# Side-chain requirements of a minibinder against a Mut7-C RNAse domain-containing protein

A tryptophan marks the binding site on the target, a Mut7-C RNAse domain-containing protein. It lies on a strand whose backbone is available for pairing, with helices nearby.

Target sequence: MRFLVDRMLGTLVKWLRILGYDTLYAPEGDDEKVLVIAKKENRILLTRDKDMEARAKKLGISSLYISSDSLNEQISAVAKKFGINAENALSRCAVCNVEIEVVEKEGVRGKVPEAVYMLKKEFWVCRNCGRVYWVGTHWDGIKKRLNGIFFQS

Starting 91-residue minibinder: QQSQDFYVYNQEEYNKFDPELVKAFESITSSMLSLLESVTEDYEKKAKENGGVSKEEKEEFEAFLEVFFIAVFKVTNAFFSKMMMAFKHSN

The predicted pose of the binder on its target:
Amino acid sequence: MRFLVDRMLGTLVKWLRILGYDTLYAPEGDDEKVLVIAKKENRILLTRDKDMEARAKKLGISSLYISSDSLNEQISAVAKKFGINAENALSRCAVCNVEIEVVEKEGVRGKVPEAVYMLKKEFWVCRNCGRVYWVGTHWDGIKKRLNGIFFQS
Amino acid sequence: QQSQDFYVYNQEEYNKFDPELVKAFESITSSMLSLLESVTEDYEKKAKENGGVSKEEKEEFEAFLEVFFIAVFKVTNAFFSKMMMAFKHSN
């Protein structure tokens, strides 16, 4: 599942990439080129232009009109219509749109702040831009780790 | 399913972020890590010298570790959540 997205929706693009979806910005100022790319590359068109959605539908291009300025509502709308999920999260760089790889924490020693290095066991690295990713820790997750390592309940 | 936060680190962006806030974060976290090292060394020294530690000493060390990791988690998340706020406003 791949996306083509209006440049105005930059935060949505980054989140779709973080969730593991190949996502490109639609070229500006050329509606015909947008439809050609979406059709040729079999990309779902996410647009703030209702006319573009209607035109895409006539051409057999999967599309969704995005009216909300809320990221959460945008993600929810895409998930409702196309069934996106987080099963492949952290498989793609939010900036470069290339695949990223998991690395052992030894591979990022000295390359992230020490507090982050101490808290995390797994990191993902973009070999194109050098960005390092990790999953946020919830308090419940910290408590389970402490109980499993130090308290032995 | 619980919602998950994802964090990204770029060293160039980190070095250009608010230098005083970065300096404060690194100073605070460095001090916390030094405290962990000192407390751990004291605990290990007692274990070695006394052939073990008392139940009370073990419980005190475990309580310290729990509070310590909560503190590091909160400081780290607060800092990186502030850096990540730019993604939420880039629509």

That tryptophan is Trp134. The binder lays its first strand alongside target residues 132 to 136, while its second and third helices cover the surface around target Pro113, Met118 and Leu119. All structures and effects described here come from computed predictions, and none has been measured. Each variant is made from, and compared with, the best design so far, termed the working design.

## The borders of the paired strand

I would call phenylalanine 25 to methionine a heavy loss for predicted binding. Phe25, in the binder's second helix, only grazes target Pro113 and Ala115, yet with methionine the complex has no reliable predicted arrangement. Such light contacts do not explain the loss, although the ring may support the binder's own fold. Phe25 is retained.

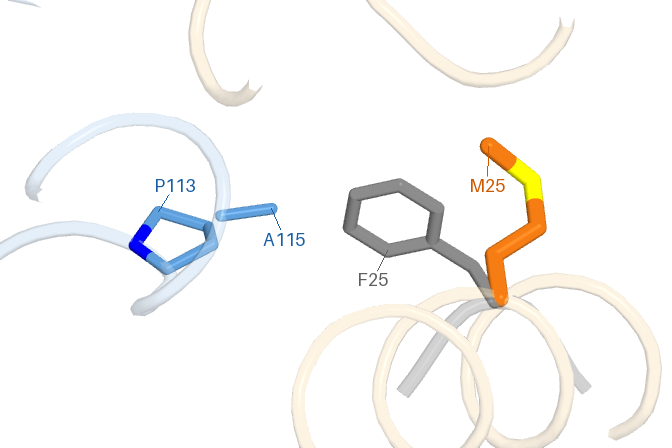
Phenylalanine 25 to methionine, overlaid on the earlier pose, with the old side chain gray, the new one orange, and target Pro113 and Ala115 blue. Throughout, dashed lines are the polar contacts of just the one model drawn; the text counts only contacts that most of the models share.

The predicted affinity of the asparagine 10 to glutamate variant comes out far behind that of the working design. Asn10, in the loop after the binder's strand, rests against target Arg131, whereas the glutamate variant cannot be placed with confidence. An acid might seem a natural partner for arginine, but a nearby opposite charge is evidently insufficient, and asparagine stays.

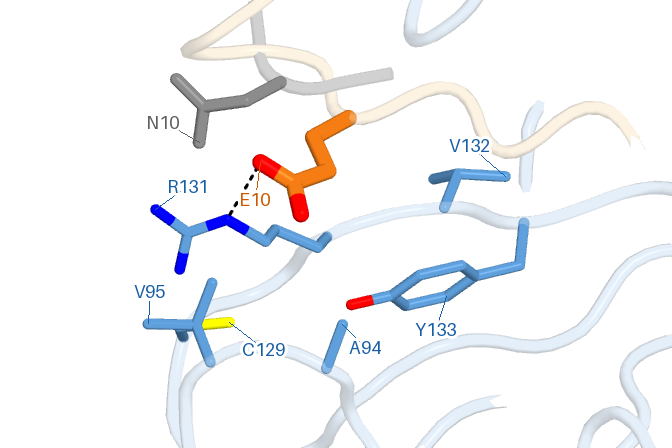
Asparagine 10 to glutamate, with target residues including Cys129, Arg131 and Tyr133.

## The third helix and the amino terminus

With valine 72 to leucine, modelled binding improves over the working design. Val72, in the third helix, touches target Met118 and Leu119, while leucine keeps only Leu119. Elsewhere, binder Gln4 gains target Val135, and contacts with target Met118, His138 and Phe151 lapse. The gain may therefore reflect a better fit, or leucine's greater preference for helices, more than added contact. Leu72 is carried forward.

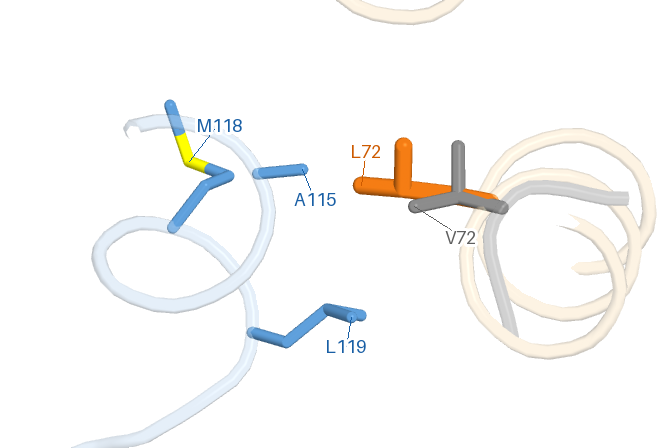
Valine 72 to leucine, beside target Ala115, Met118 and Leu119.

I would judge phenylalanine 87 to histidine neutral for predicted binding. In the working design Phe87, late in the third helix, lies against target Trp15. The more polar histidine finds no lasting partner, while binder Leu72 picks up target Met118. The aromatic contact appears dispensable in this pose, but the substitution is not adopted.

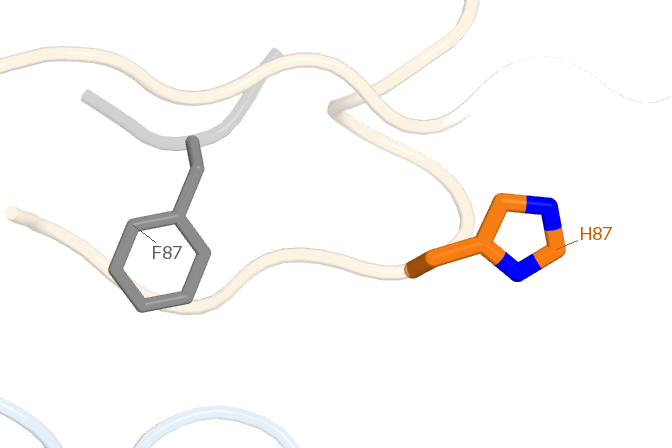
Phenylalanine 87 to histidine, with the old binder overlaid on the new pose and no target residue near enough to draw.

Set against the working design, the lysine 74 to serine variant comes out even in computed affinity. Neither side chain at this third-helix position holds a persistent contact with the target, which probably explains why length and charge matter so little. Lys74 remains.

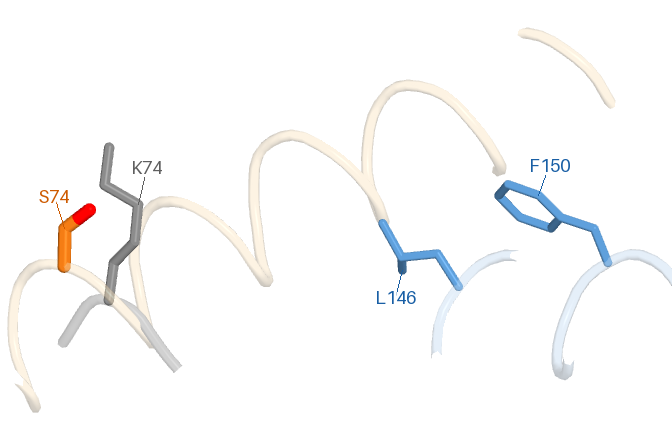
Lysine 74 to serine, with target Leu146 and Phe150.

With glutamine 2 to lysine, predicted binding holds steady. Gln2, in the binder's amino-terminal loop, has no stable partner, and lysine merely brushes target His138. Binder Ser3 regains a backbone hydrogen bond to that histidine without evident benefit, so the working design is unchanged.

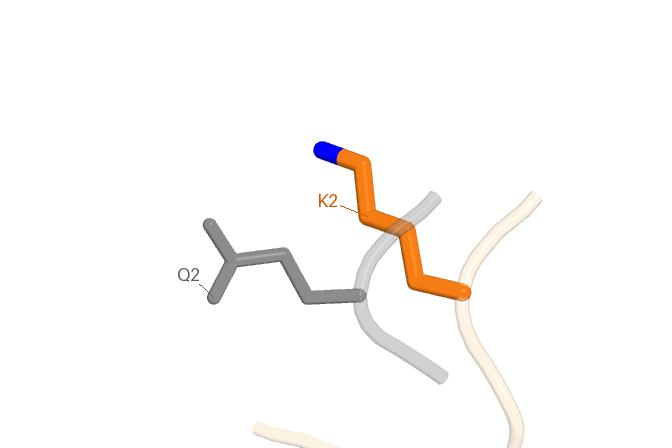
Glutamine 2 to lysine, with the old binder overlaid on the new pose and no target residue within drawing range.

I would count phenylalanine 80 to leucine, made together with lysine 88 to leucine, a gain for predicted binding. Both positions lie in the third helix. Leu80 keeps the ring's contacts with target Val116 and Trp134 but gives up Pro113. Where Lys88 scarcely reaches target Trp15, Leu88 packs against Trp15 and Thr11 and forms backbone hydrogen bonds to Thr11 and Lys14.

The pose also shifts. Binder Phe87 leaves target Trp15 for Ala94 and a backbone hydrogen bond to Lys14, binder Tyr9 reaches target Lys111, and binder Gln4 and Asn10 lose their packing. This variant alone cannot apportion the credit, and both substitutions enter the working design.

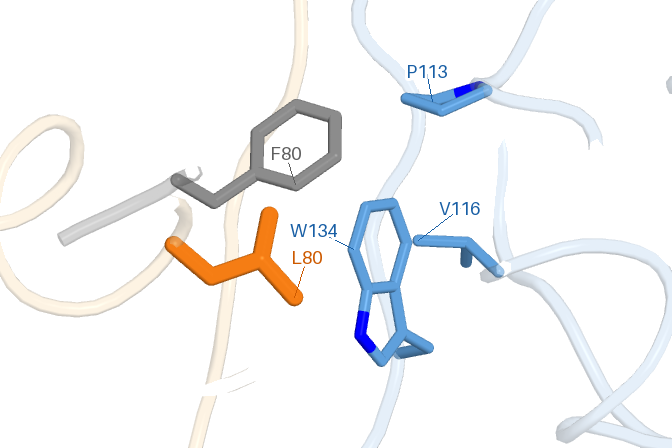
Phenylalanine 80 to leucine, beside target Pro113, Val116 and Trp134.

## The paired strand and target Arg131

The expected affinity of the tyrosine 9 to glutamine variant falls far behind that of the working design. Tyr9 pairs its backbone with target Val132 and sets its ring among Lys111, Val112, Pro113 and Trp134. With glutamine, no dependable pose emerges. Since glutamine could supply the same backbone bond, the missing ring is the likely cause, and tyrosine is kept.

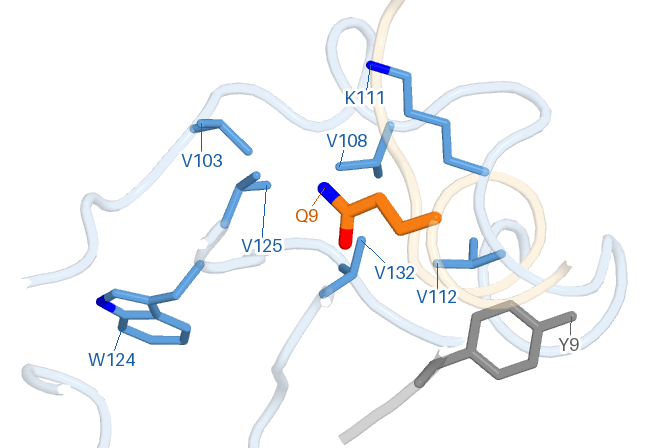
Tyrosine 9 to glutamine, overlaid on the earlier pose, with target residues including Lys111, Val112 and Val132.

With glutamate 13 to tyrosine, modelled binding deteriorates sharply. Glu13, in the binder's first helix, forms a salt bridge with target Arg131, whereas the uncharged tyrosine makes no sustained contact. The charge pair probably helps secure this end of the strand, and Glu13 stays.

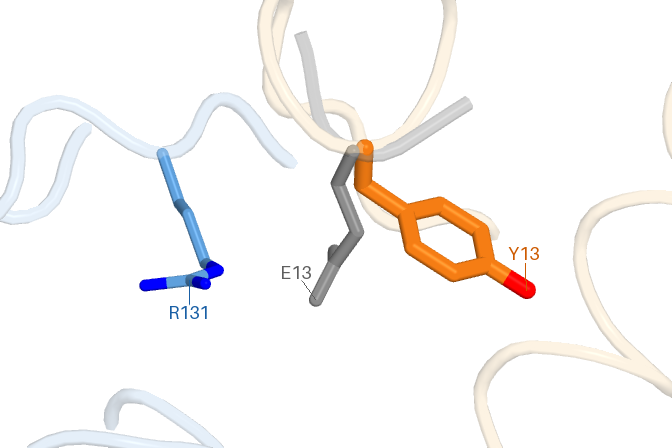
Glutamate 13 to tyrosine, beside target Arg131.

I would call valine 8 to arginine a severe setback for predicted binding. Val8, on the binder's strand, sits against target Arg131 and Tyr133, and the arginine variant yields no trustworthy pose. A long cationic side chain plausibly crowds this site and repels Arg131. The variant is set aside.

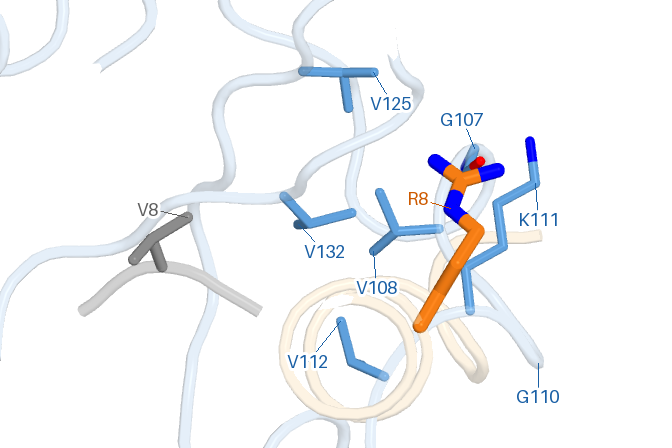
Valine 8 to arginine, overlaid on the earlier pose, with target residues including Lys111, Val112 and Val132.

In computed affinity, the valine 8 to phenylalanine variant comes out far behind the working design. The ring still meets target Arg131 and Tyr133, but elsewhere contacts with target Ala94, Glu114 and Phe150 give way to others with Lys14, Pro113 and Cys129. This exchange does not clearly explain the loss. Together, the two substitutions suggest a need for a compact, β-branched residue suited to a strand, and valine is retained.

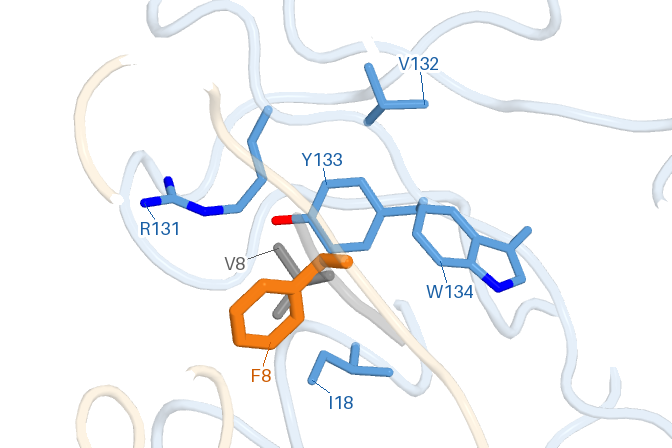
Valine 8 to phenylalanine, with target residues including Arg131, Tyr133 and Trp134.

## The patch formed by target Pro113, Val116 and Trp134

With leucine 80 to lysine, predicted binding weakens greatly. Leu80 covers target Val116 and Trp134, whereas lysine holds neither, and binder Phe87 loses its hold on target Lys14 and Ala94. The cost of burying a charge on a nonpolar patch is a likely reason. Lysine is not adopted.

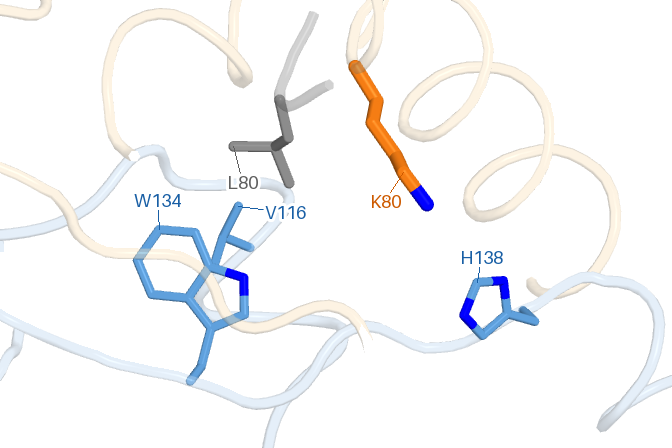
Leucine 80 to lysine, with target Val116, Trp134 and His138.

I would rate leucine 80 to phenylalanine an improvement in predicted binding. The restored ring reaches target Pro113 as well as Val116 and Trp134, apparently filling the patch more completely, and binder Ile70 gains target Leu146. Phe80 joins the working design. This result also implies that the earlier paired gain comes from Leu88, in spite of Leu80.

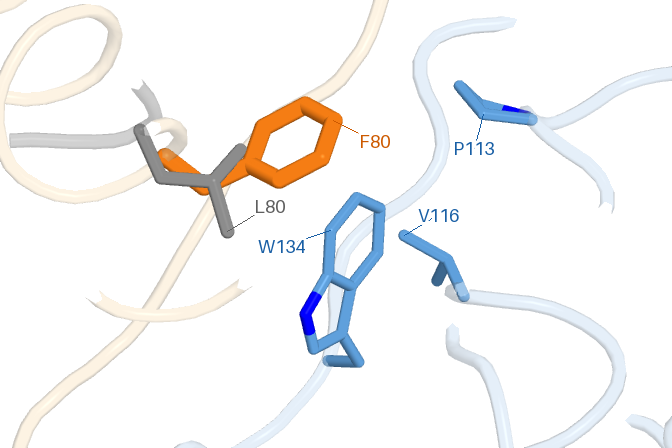
Leucine 80 to phenylalanine, among target Pro113, Val116 and Trp134.

## The rim of the interface

The modelled affinity of the threonine 29 to tryptophan variant comes out level with that of the working design. Thr29, in the second helix, touches target Ala115, and tryptophan extends to Glu114 and Met118 as well. Further contacts form with target Thr11 and His138, but binder Tyr14 and Phe25 leave target Pro113, and binder Leu33 leaves Glu114. Gains and losses seem to cancel, so Thr29 stays.

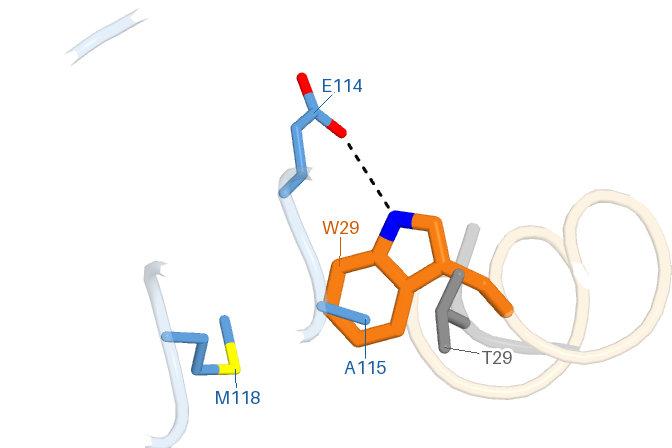
Threonine 29 to tryptophan, beside target Glu114, Ala115 and Met118.

With glutamine 2 to valine, expected binding is essentially unchanged. Unlike the unengaged glutamine, valine settles against target Leu19. Binder Phe69 gains target Ile149, while Ile70 loses target Leu146 and Ser90 loses a hydrogen bond to target Lys14. As with lysine, this position appears to matter little, and Gln2 remains.

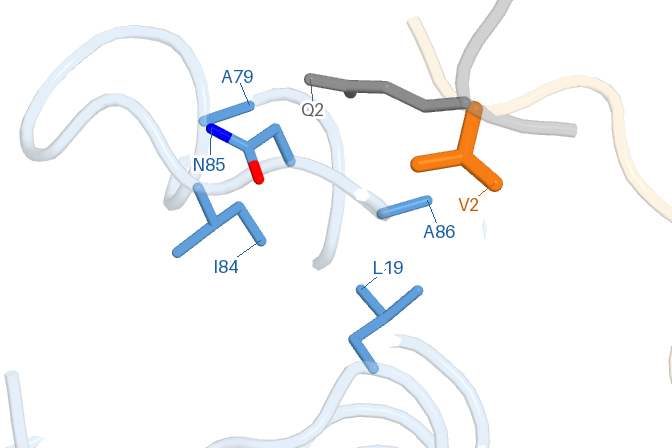
Glutamine 2 to valine, with target residues including Leu19, Ile84 and Ala86.

## The interface as a whole

The best design overall carries valine 72 to leucine and lysine 88 to leucine, and is predicted to bind far better than the start, with a confidently modelled interface.

Final sequence: QQSQDFYVYNQEEYNKFDPELVKAFESITSSMLSLLESVTEDYEKKAKENGGVSKEEKEEFEAFLEVFFIALFKVTNAFFSKMMMAFLHSN

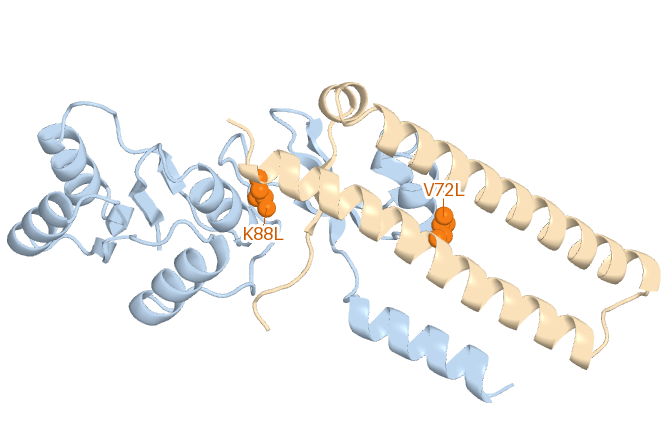
The final complex, with the target pale blue, the binder pale orange and the side chains that differ from the start as orange spheres.

The predictions favor a binder that pairs a strand with target residues 132 to 136, presenting a compact valine at position 8 and an aromatic tyrosine at 9, with glutamate at 13 to meet target Arg131. On the third helix they favor phenylalanine at 80 over target Pro113, Val116 and Trp134, leucine at 72 against target Leu119, and leucine at 88 against target Trp15. Binder Asn10 and Phe25 are best preserved despite their sparse contacts.

They disfavor bulk at position 8, loss of the ring at 9 or 25, removal of the acid at 13, an acid at 10 and a positive charge at 80. Positions 2, 29, 74 and 87 tolerate the substitutions examined, but extra contacts at the rim bring no predicted gain in affinity.